# Design review: an antibody Fv against a Desulfocapsaceae glutaredoxin

The target was a glutaredoxin family protein from Desulfocapsaceae, possibly a single domain of it.

Target sequence: MKITLYKSALCPRCHFARKSLNELLADRDDIELEVVDILTSPARTLRDGVKLIPAIKAGDKKLSGVYLNKNDIAIFLEDAARG

Starting Fv: VH: EVKLHQSGAELVNPGASVKISCKAPGYIFNDLAMEWVKQRPGHGLEWIGEIFPSNGETNYNEKFKDKATFTADTSSNTAYMQLSSLTSDDSAVYYCAKIGFGYWGQGTTVTVSS VL: DIELTQSPSSMYASLGERVTITCKASQDIDILLNWFQQKPGKSPKTLIYHADELMDGVPSRFSGSGSGQDYSLIISSLEFEDMGIYYCLQQYALPYTFGGGTKLELK

Structure prediction before any mutation:
């Protein structure tokens, strides 16, 4: 399963989201993480419908918010893996 | 190059209100918070709060929750901070900043007369 | 609120000298500390983000280090243009807070 994290390097909330993802994906060989920086890839960010970072996309499913905690990300990953 | 442009200096009477604007490039305006900062001699830098223009969410420093009000206009890529019930303690330079404080506006000096 | 204590509050240094400025947080802030330089009449300029990451266009003589509660800004060889006031900022928890500043003057 492929997951895309949309972020900016200076975004503190993106730091927490990436840290949570790294921890959740540490034992997951079945999940591939791609990171997109919204400042270096603005056209892709717009095409993908990302209007708020941090954002995580898995297929057609998206999770975004001002604050994404580890539990919210874990639930999202589980839901995306089902389907 | 990212440039934030703030409105000009204000000289105002006590008890009045002012509205400071901050314009950002459209490609970054929606995705990240606009931060607002106050600077007075002898008091350093203080974070007033932030607005997320994409959804209108705000976070205020409790110290400023009754002083400052944030709005954003995504059609003009402009954020605003209104300061109300001005006193001499509100005389300061006010900055907007974006992208985790990576980019700062030029500052807006507010002087509250006696 | 998280307090940031900068040391020293002011200092004199000679050209070419190694300068170290510290910022101590009242709790662990997980490297979410930025460093800024401000010259008289100018906006703050970001030098370092997330403890040790250099902003584009900032000279390589600037570096940052630290973790937990203890952070440092280092200027390896002071240049005349480095005079000004240096601030730290934490973005670990709301409200975001700044250090009190360190004024760096030429000896």
């Amino acid at each position: 399963m492929k997951i895309t994290l949309y972020k900016s390097a200076l975004c503190p909330r993106c730091h927490f989201a990436r840290k949570s993802l790294n921890e959740l994906l540490a034992d997951r060989d079945d999940i591939e993480l791609e990171v997109v920086d919204i400042l270096t890839s603005p056209a892709r960010t717009l095409r993908d419908g990302v209007k708020l970072i941090p954002a995580i996309k898995a297929g057609d499913k998206k999770l975004s918010g001002v604050y994404l905690n580890k539990n919210d990300i874990a639930i999202f990953l589980e839901d995306a893996a089902r389907g | 190059e990212v440039k934030l442009h703030q409105s000009g200096a204000e000289l105002v009477n006590p008890g009045a209100s002012v509205k400071i604007s901050c314009k950002a490039p459209g490609y970054i305006f929606n995705d990240l918070a606009m931060e607002w900062v106050k600077q007075r001699p002898g008091h350093g830098l203080e974070w007033i709060g932030e607005i997320f223009p994409s959804n209108g969410e705000t976070n205020y420093n409790e110290k400023f929750k009754d002083k400052a009000t944030f709005t954003a206009d995504t059609s003009s890529n402009t954020a605003y901070m209104q300061l109300s019930s001005l006193t001499s303690d509100d005389s300061a330079v006010y900055y907007c900043a974006k992208i985790g404080f990576g980019y700062w506006g030029q500052g807006t000096t507010v002087t509250v007369s006696s | 609120d998280i307090e940031l204590t900068q040391s020293p509050s002011s200092m004199y240094a000679s050209l070419g000298e190694r300068v170290t400025i510290t910022c101590k947080a009242s709790q662990d802030i997980d490297i979410l500390l930025n460093w800024f330089q401000q010259k008289p009449g100018k906006s703050p300029k970001t030098l370092i983000y997330h403890a040790d990451e250099l902003m584009d266009g900032v000279p390589s003589r600037f570096s940052g280090s630290g973790s937990g509660q203890d952070y440092s800004l280092i200027i390896s060889s002071l240049e005349f243009e480095d005079m000004g006031i240096y601030y730290c900022l934490q973005q670990y928890a709301l409200p975001y807070t700044f250090g009190g500043g360190t004024k760096l003057e030429l000896k």

The site combined a loop running from S8 to C11, the following helix bearing P12, R13, H15, F16 and K19, and neighboring surface around I38, L39, V50 to I53, V66 and Y67.

Target residues carry no prefix, while H: and L: mark the binder's heavy and light chains, each numbered sequentially. Each round was made from the parent, meaning the best design up to that point, and compared with it. Every structure and binding outcome here was computed, and none was measured.

## 1. H:G100->M

H:G100, in CDR-H3, only grazed L10. For this binder, H:G100->M was predicted to hinder binding. The variant had no reliable pose, so its contacts were unknown. A long hydrophobic side chain may have been a poor match for the space beside the target's loop.

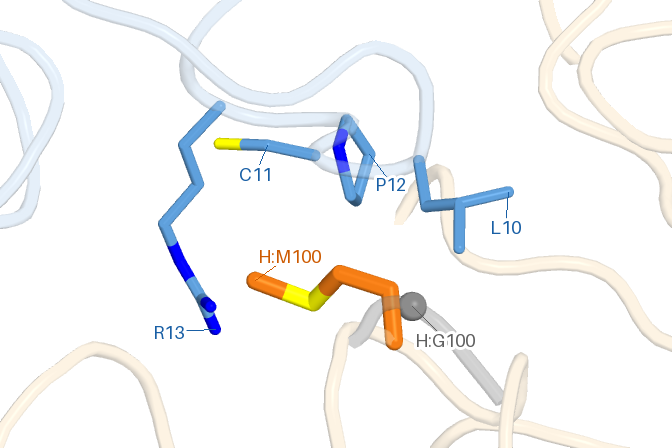
H:G100->M near L10, C11, P12 and R13, with the old side chain in gray, the new one in orange and target residues in blue. Throughout, dashed lines are the polar contacts of just the one model drawn; the text goes by what most predictions agree on, which may be fewer bonds.

## 2. L:Y92->Q

L:Y92, in CDR-L3, packed against F16. With L:Y92->Q, the modelled complex seemed more loosely bound. No dependable pose emerged. Glutamine lacks the broad aromatic face that probably made tyrosine a good partner for the phenylalanine ring.

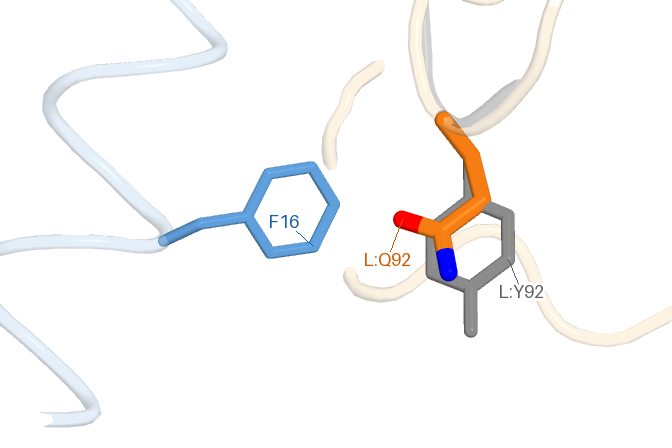
L:Y92->Q beside F16.

## 3. L:D30->N

L:D30, in CDR-L1, formed a hydrogen bond to H15 and a salt bridge with K19. The L:D30->N variant was set against the parent, and its predicted binding was inferior. Its placement was uncertain. Asparagine keeps the size of aspartate and can still form hydrogen bonds, which pointed to the negative charge facing K19 as the likely loss.

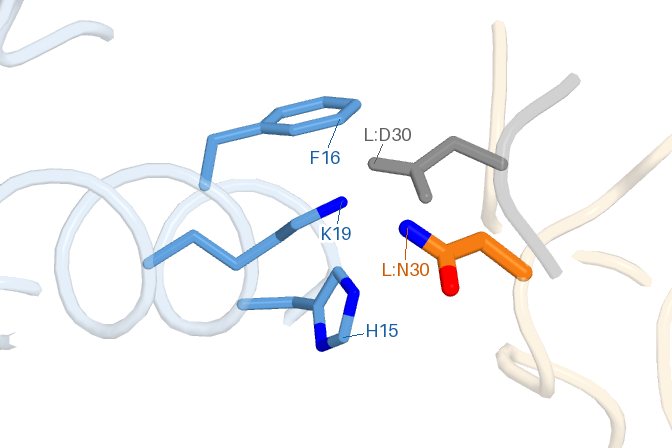
L:D30->N with H15, F16 and K19.

## 4. H:G100->V

This round returned to H:G100 and its faint contact with L10. H:G100->V seemed to diminish predicted affinity, and again the pose was unreliable. Valine branches close to the backbone and may have constrained the loop, although its nonpolar character, shared with methionine, could also have been responsible.

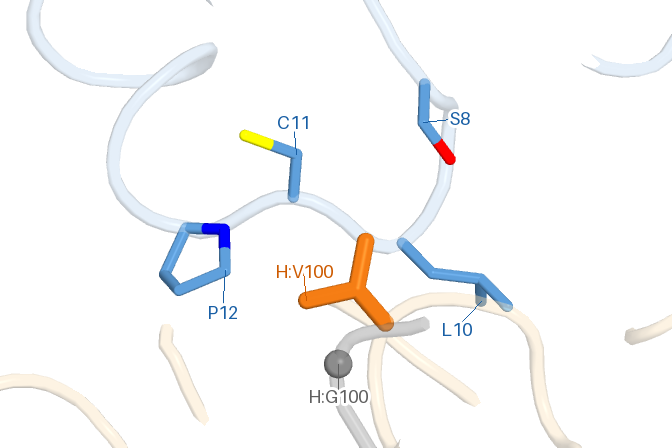
H:G100->V near S8, L10, C11 and P12.

## 5. H:E50->D, H:F52->D, H:N55->M and L:Y49->V

In CDR-H2, H:E50 formed a salt bridge with R13, H:F52 packed on V66, and H:N55 brushed L52 and V66. The framework residue L:Y49 lay against A9 and L10. Together, the four mutations were predicted to hinder binding, and the complex could not be modelled with confidence. Shortening the acid and removing two aromatic rings were all plausible costs, but the round could not separate them.

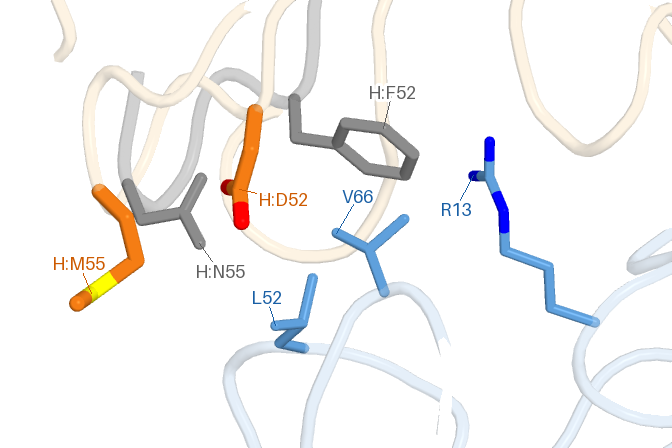
H:F52->D and H:N55->M with R13, L52 and V66.

## 6. L:Y49->I

Here L:Y49, which covered A9 and L10, was mutated alone. With L:Y49->I, the computed complex seemed more loosely bound and had no trustworthy pose. Isoleucine is hydrophobic but, like the valine tried before, probably lacked the reach and flat surface of the ring.

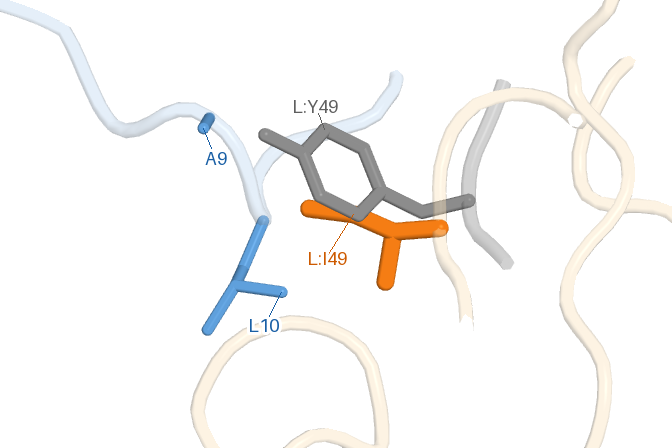
L:Y49->I beside A9 and L10.

## 7. H:D31->E, H:S54->Y, H:G102->D and L:L32->I

H:D31 packed on I38, while H:S54 lightly touched K51 and L52, and H:G102 grazed L10. L:L32 sat against P12, H15 and F16. Set against the parent, the fourfold variant was predicted to be the inferior binder. Its pose was unresolved. Altered branching at L:L32 or added bulk elsewhere might have disturbed the fit, but no single mutation could be blamed.

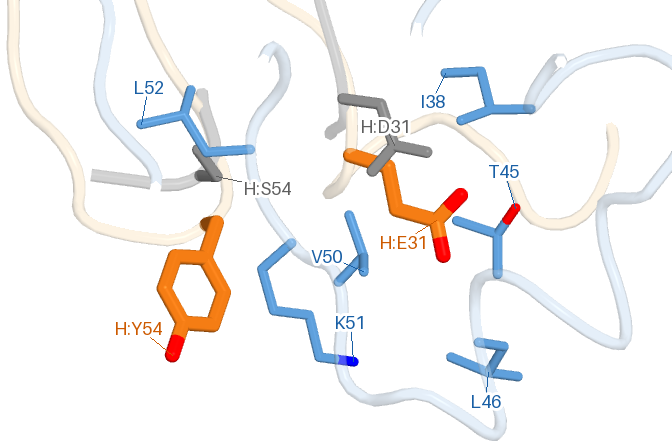
H:D31->E and H:S54->Y near I38, T45, L46, V50, K51 and L52.

## 8. H:E50->M

H:E50 paired with the positive charge of R13. H:E50->M seemed to diminish affinity in the prediction, which gave no firm pose. Methionine is similar in length but uncharged, so it may have left the arginine without a partner.

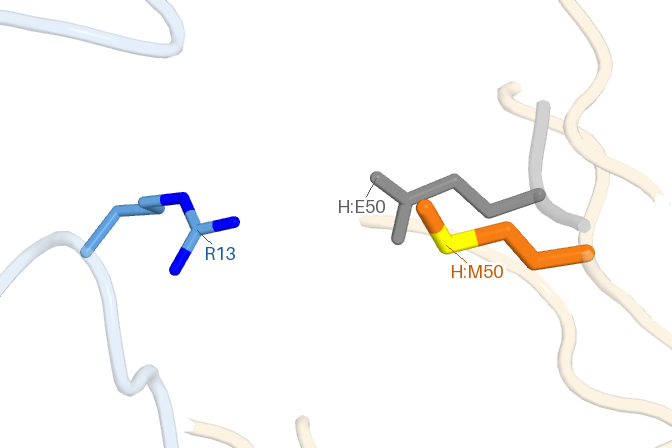
H:E50->M beside R13.

## 9. H:G100->D

The parent was still the starting Fv, with H:G100 just reaching L10. For this binder, H:G100->D was predicted to help binding greatly, and the variant became the new parent.

The aspartate packed against L10, C11 and P12. Elsewhere, H:D31 gained contact with K51, H:E57 met V66, and L:H50 formed a hydrogen bond to the backbone of L10. H:L32 lost C11 and H:I99 lost L10. Since methionine and valine had both fared worse, filling space was evidently not enough. A short acid may have suited the start of the helix, where exposed backbone amides often favor negative charge, though no salt bridge to R13 was seen at this stage.

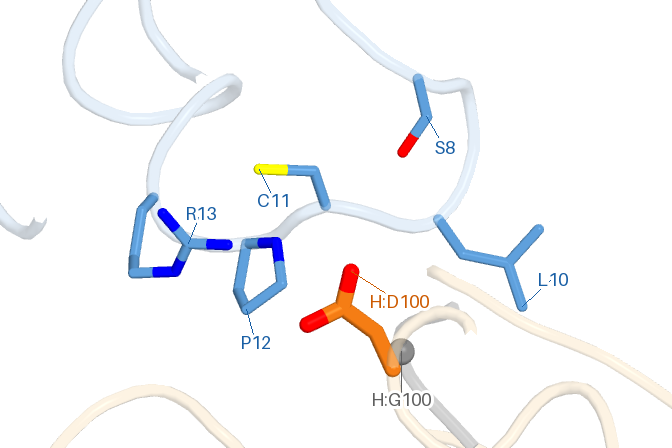
H:G100->D with S8, L10, C11, P12 and R13.

## 10. H:F101->L

H:F101, next to the new aspartate, had no consistent contact with the target. With H:F101->L, the modelled complex seemed far more loosely bound.

The leucine reached L39, and H:D100 gained a salt bridge with R13 and a hydrogen bond from its backbone to S8. However, H:I99 lost L39, H:D100 lost L10, and H:D31 lost K51. This exchange did not readily explain so large a drop. The phenylalanine may have supported the shape of CDR-H3 in this parent.

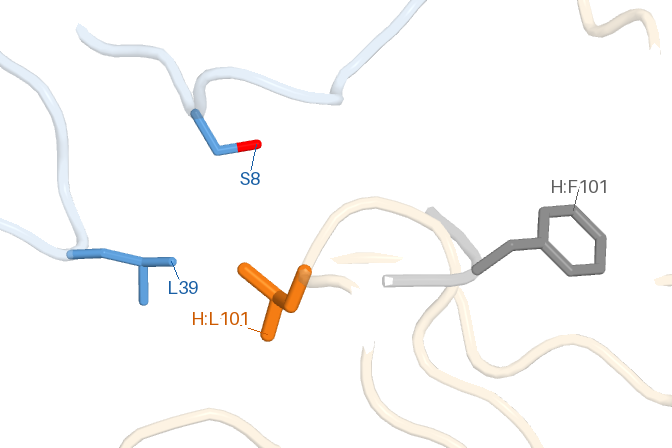
H:F101->L near S8 and L39, with the old binder laid onto the new pose.

## 11. L:L94->G

L:L94, in CDR-L3, made only glancing contact with Y67. The L:L94->G variant was set against the parent, and its predicted binding was essentially indistinguishable, so the leucine stayed. Glycine made no lasting contact, while L:D30 added packing against H15. The leucine side chain probably contributed little.

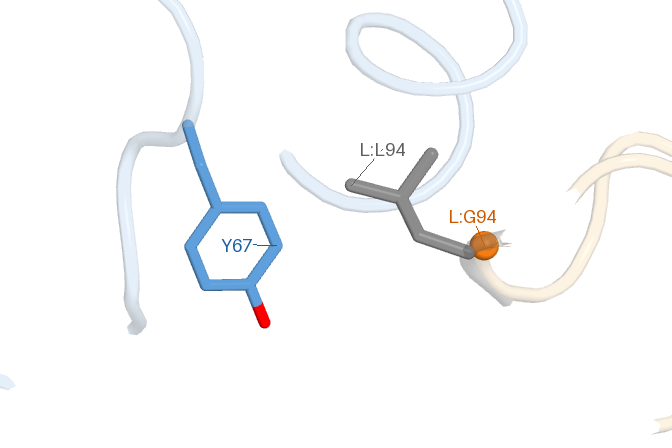
L:L94->G near Y67.

## 12. H:S54->Q, H:N59->Y, H:I99->K and L:L94->M

In this parent, H:S54 formed a hydrogen bond to the backbone of K51, H:N59 had no stable contact, H:I99 packed on L39, and L:L94 skimmed Y67. The combination seemed to diminish predicted affinity sharply.

H:Q54 packed on K51 in place of the hydrogen bond, H:Y59 lay against V66 and Y67, H:K99 still met L39, and L:M94 remained marginal. H:D31 lost I38 and H:E57 lost V66. A lysine charge beside hydrophobic L39 was one possible cost, but it was not tested alone.

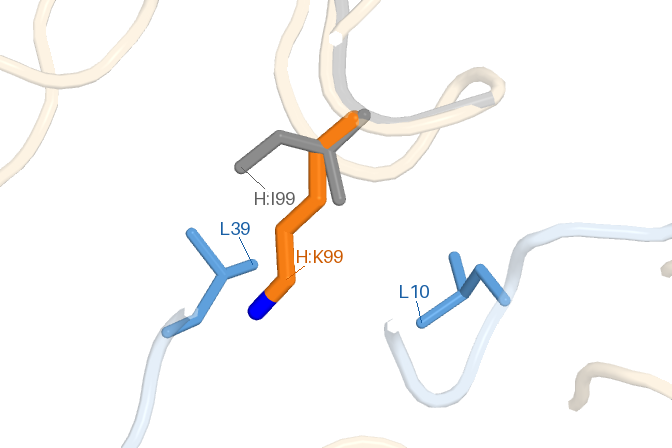
H:I99->K with L10 and L39.

## 13. L:M55->V

L:M55, in CDR-L2, packed against L10. For this binder, L:M55->V was predicted to hinder binding severely, and no credible pose was obtained. The shorter, branched valine probably could not reach L10 as the flexible methionine had.

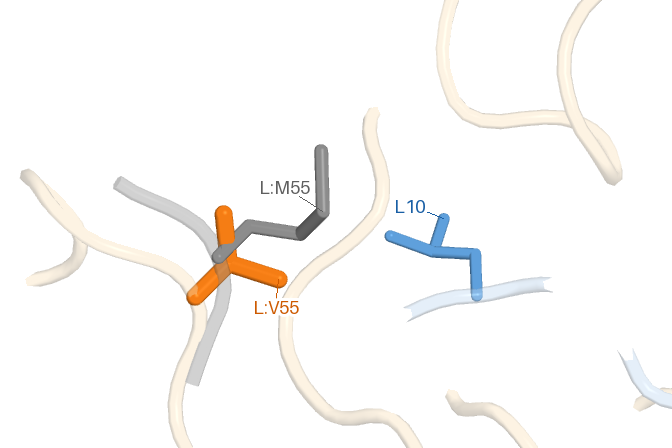
L:M55->V near L10, with the variant laid onto the earlier design's pose.

## 14. H:D31->E

H:D31, in CDR-H1, rested on I38 and K51. With H:D31->E, the computed complex seemed about as tightly bound, and the mutation was not kept. Glutamate held both contacts, while H:S54 lost its hydrogen bond to K51. A longer acid apparently offered nothing new. The result also made this mutation a less likely cause of the round 7 outcome, although the parent had since changed.

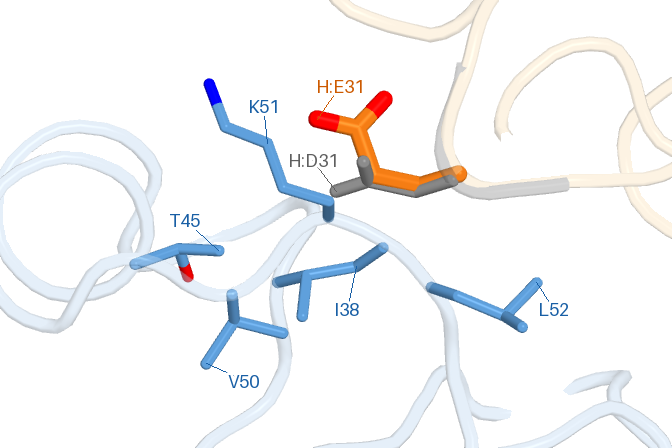
H:D31->E with I38, T45, V50, K51 and L52.

## 15. H:I28->V

H:I28, also in CDR-H1, had packed on L39 at the start but only brushed it in this parent. Set against the parent, the H:I28->V variant was practically indistinguishable in predicted binding, and isoleucine was retained. Valine touched L39 just as lightly, suggesting that the missing methyl group had done little.

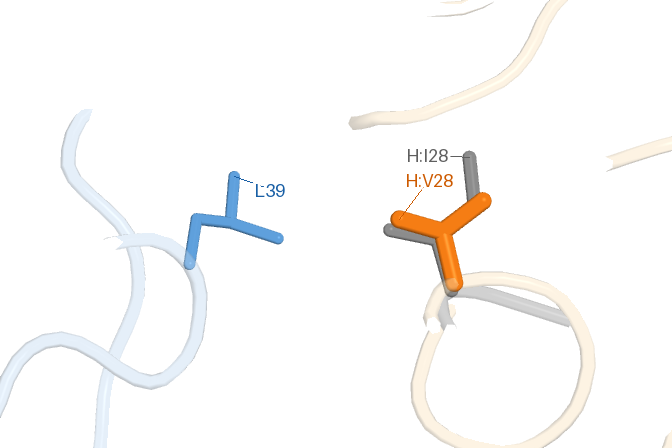
H:I28->V beside L39.

## 16. H:D31->L

H:D31, still lying against I38 and K51, was mutated again. H:D31->L seemed to enhance predicted affinity, and this variant became the parent.

Leucine packed on I38, V50, K51 and L52, and its backbone formed a hydrogen bond with that of I53. H:S54 again lost its bond to K51. Despite the lysine, this patch was largely hydrophobic, which would explain why leucine gained where glutamate had not. The closer packing may also have brought the two backbones into register.

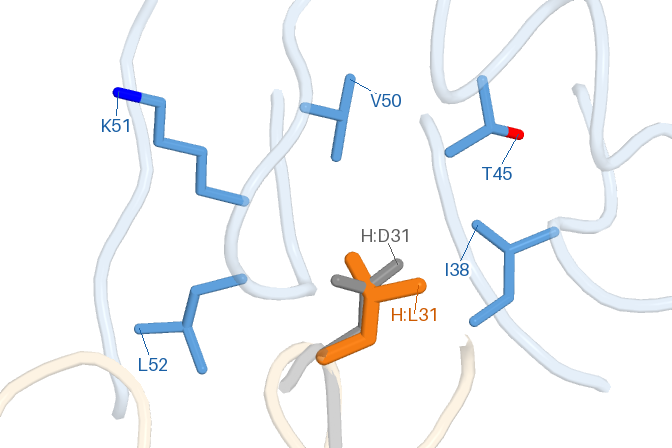
H:D31->L with I38, T45, V50, K51 and L52.

## 17. H:L32->T, H:A33->P, H:F101->L and L:L33->V

H:L32 packed on I38 and I53, whereas H:A33, H:F101 and L:L33 had no persistent target contacts. For this binder, the four mutations together were predicted to help binding, and all were carried forward.

H:T32 kept only I53, H:P33 packed on R13, H:L101 reached L39, and L:V33 stayed off the target. H:Y27 gained T45. As in round 10, H:D100 acquired the R13 salt bridge and the backbone hydrogen bond to S8. It lost L10 and P12, and H:I99 lost L39.

H:F101->L alone had been strongly unfavorable in an earlier parent, so its effect probably depended on its surroundings. The altered CDR-H1 may have accommodated it, but no one mutation could be credited with the gain.

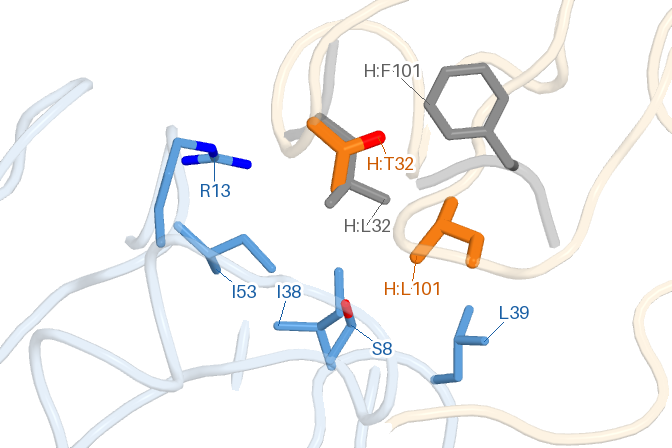
H:L32->T and H:F101->L with S8, R13, I38, L39 and I53.

## 18. H:F52->Q

H:F52 now packed on both R13 and V66. With H:F52->Q, the modelled complex seemed more loosely bound. Glutamine kept V66 but lost R13, while H:L31 picked up contact with L52. An aromatic face can interact favorably with arginine, and its removal was the likely cost, consistent with the round 5 variant that carried aspartate here.

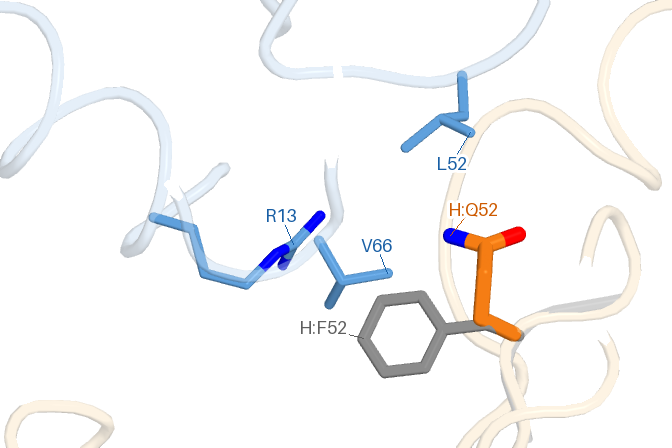
H:F52->Q with R13, L52 and V66.

## The best design and what the target favored

The round 17 design was the best overall. It carried H:D31->L, H:L32->T, H:A33->P, H:G100->D, H:F101->L and L:L33->V, had a confidently modelled interface, and was predicted to bind far better than the starting Fv.

Final Fv: VH: EVKLHQSGAELVNPGASVKISCKAPGYIFNLTPMEWVKQRPGHGLEWIGEIFPSNGETNYNEKFKDKATFTADTSSNTAYMQLSSLTSDDSAVYYCAKIDLGYWGQGTTVTVSS VL: DIELTQSPSSMYASLGERVTITCKASQDIDILVNWFQQKPGKSPKTLIYHADELMDGVPSRFSGSGSGQDYSLIISSLEFEDMGIYYCLQQYALPYTFGGGTKLELK

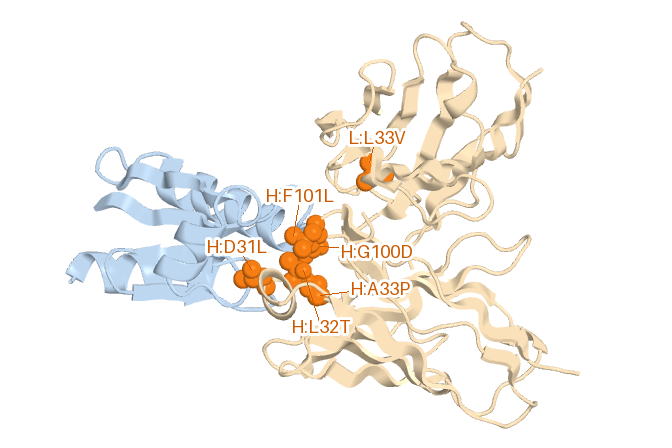
The whole final complex, with the target in pale blue, the binder in pale orange and side chains that differ from the start as orange spheres.

On the heavy chain, the predictions favored a short acid at H:100, finally positioned against S8, C11 and R13, and a hydrophobic leucine at H:31, packed on I38, V50 and K51 with a backbone bond to I53. They also favored an aromatic ring at H:52 against R13 and V66. H:Y27 covered I38, P42, T45 and L46, and H:N59 formed a hydrogen bond to Y67, though neither was tested alone.

On the light chain, they favored keeping the starting chemistry: a tyrosine ring at L:49 and a long nonpolar side chain at L:55 around L10, an aromatic at L:92 against F16, and a negative charge at L:30 facing H15 and K19. L:L32 packed on the same helix throughout the final model's P12, H15 and F16 patch.

The predictions argued against methionine or valine at H:100, against trading those aromatic rings or L:M55 for smaller side chains, and against neutralizing L:D30. Neutralizing H:E50 was also unfavorable in the starting Fv, although its salt bridge was not among the final contacts. H:28 and L:94 tolerated the smaller residues tried, while leucine at H:101 was favored only as part of a combination and should not be assumed to transfer alone.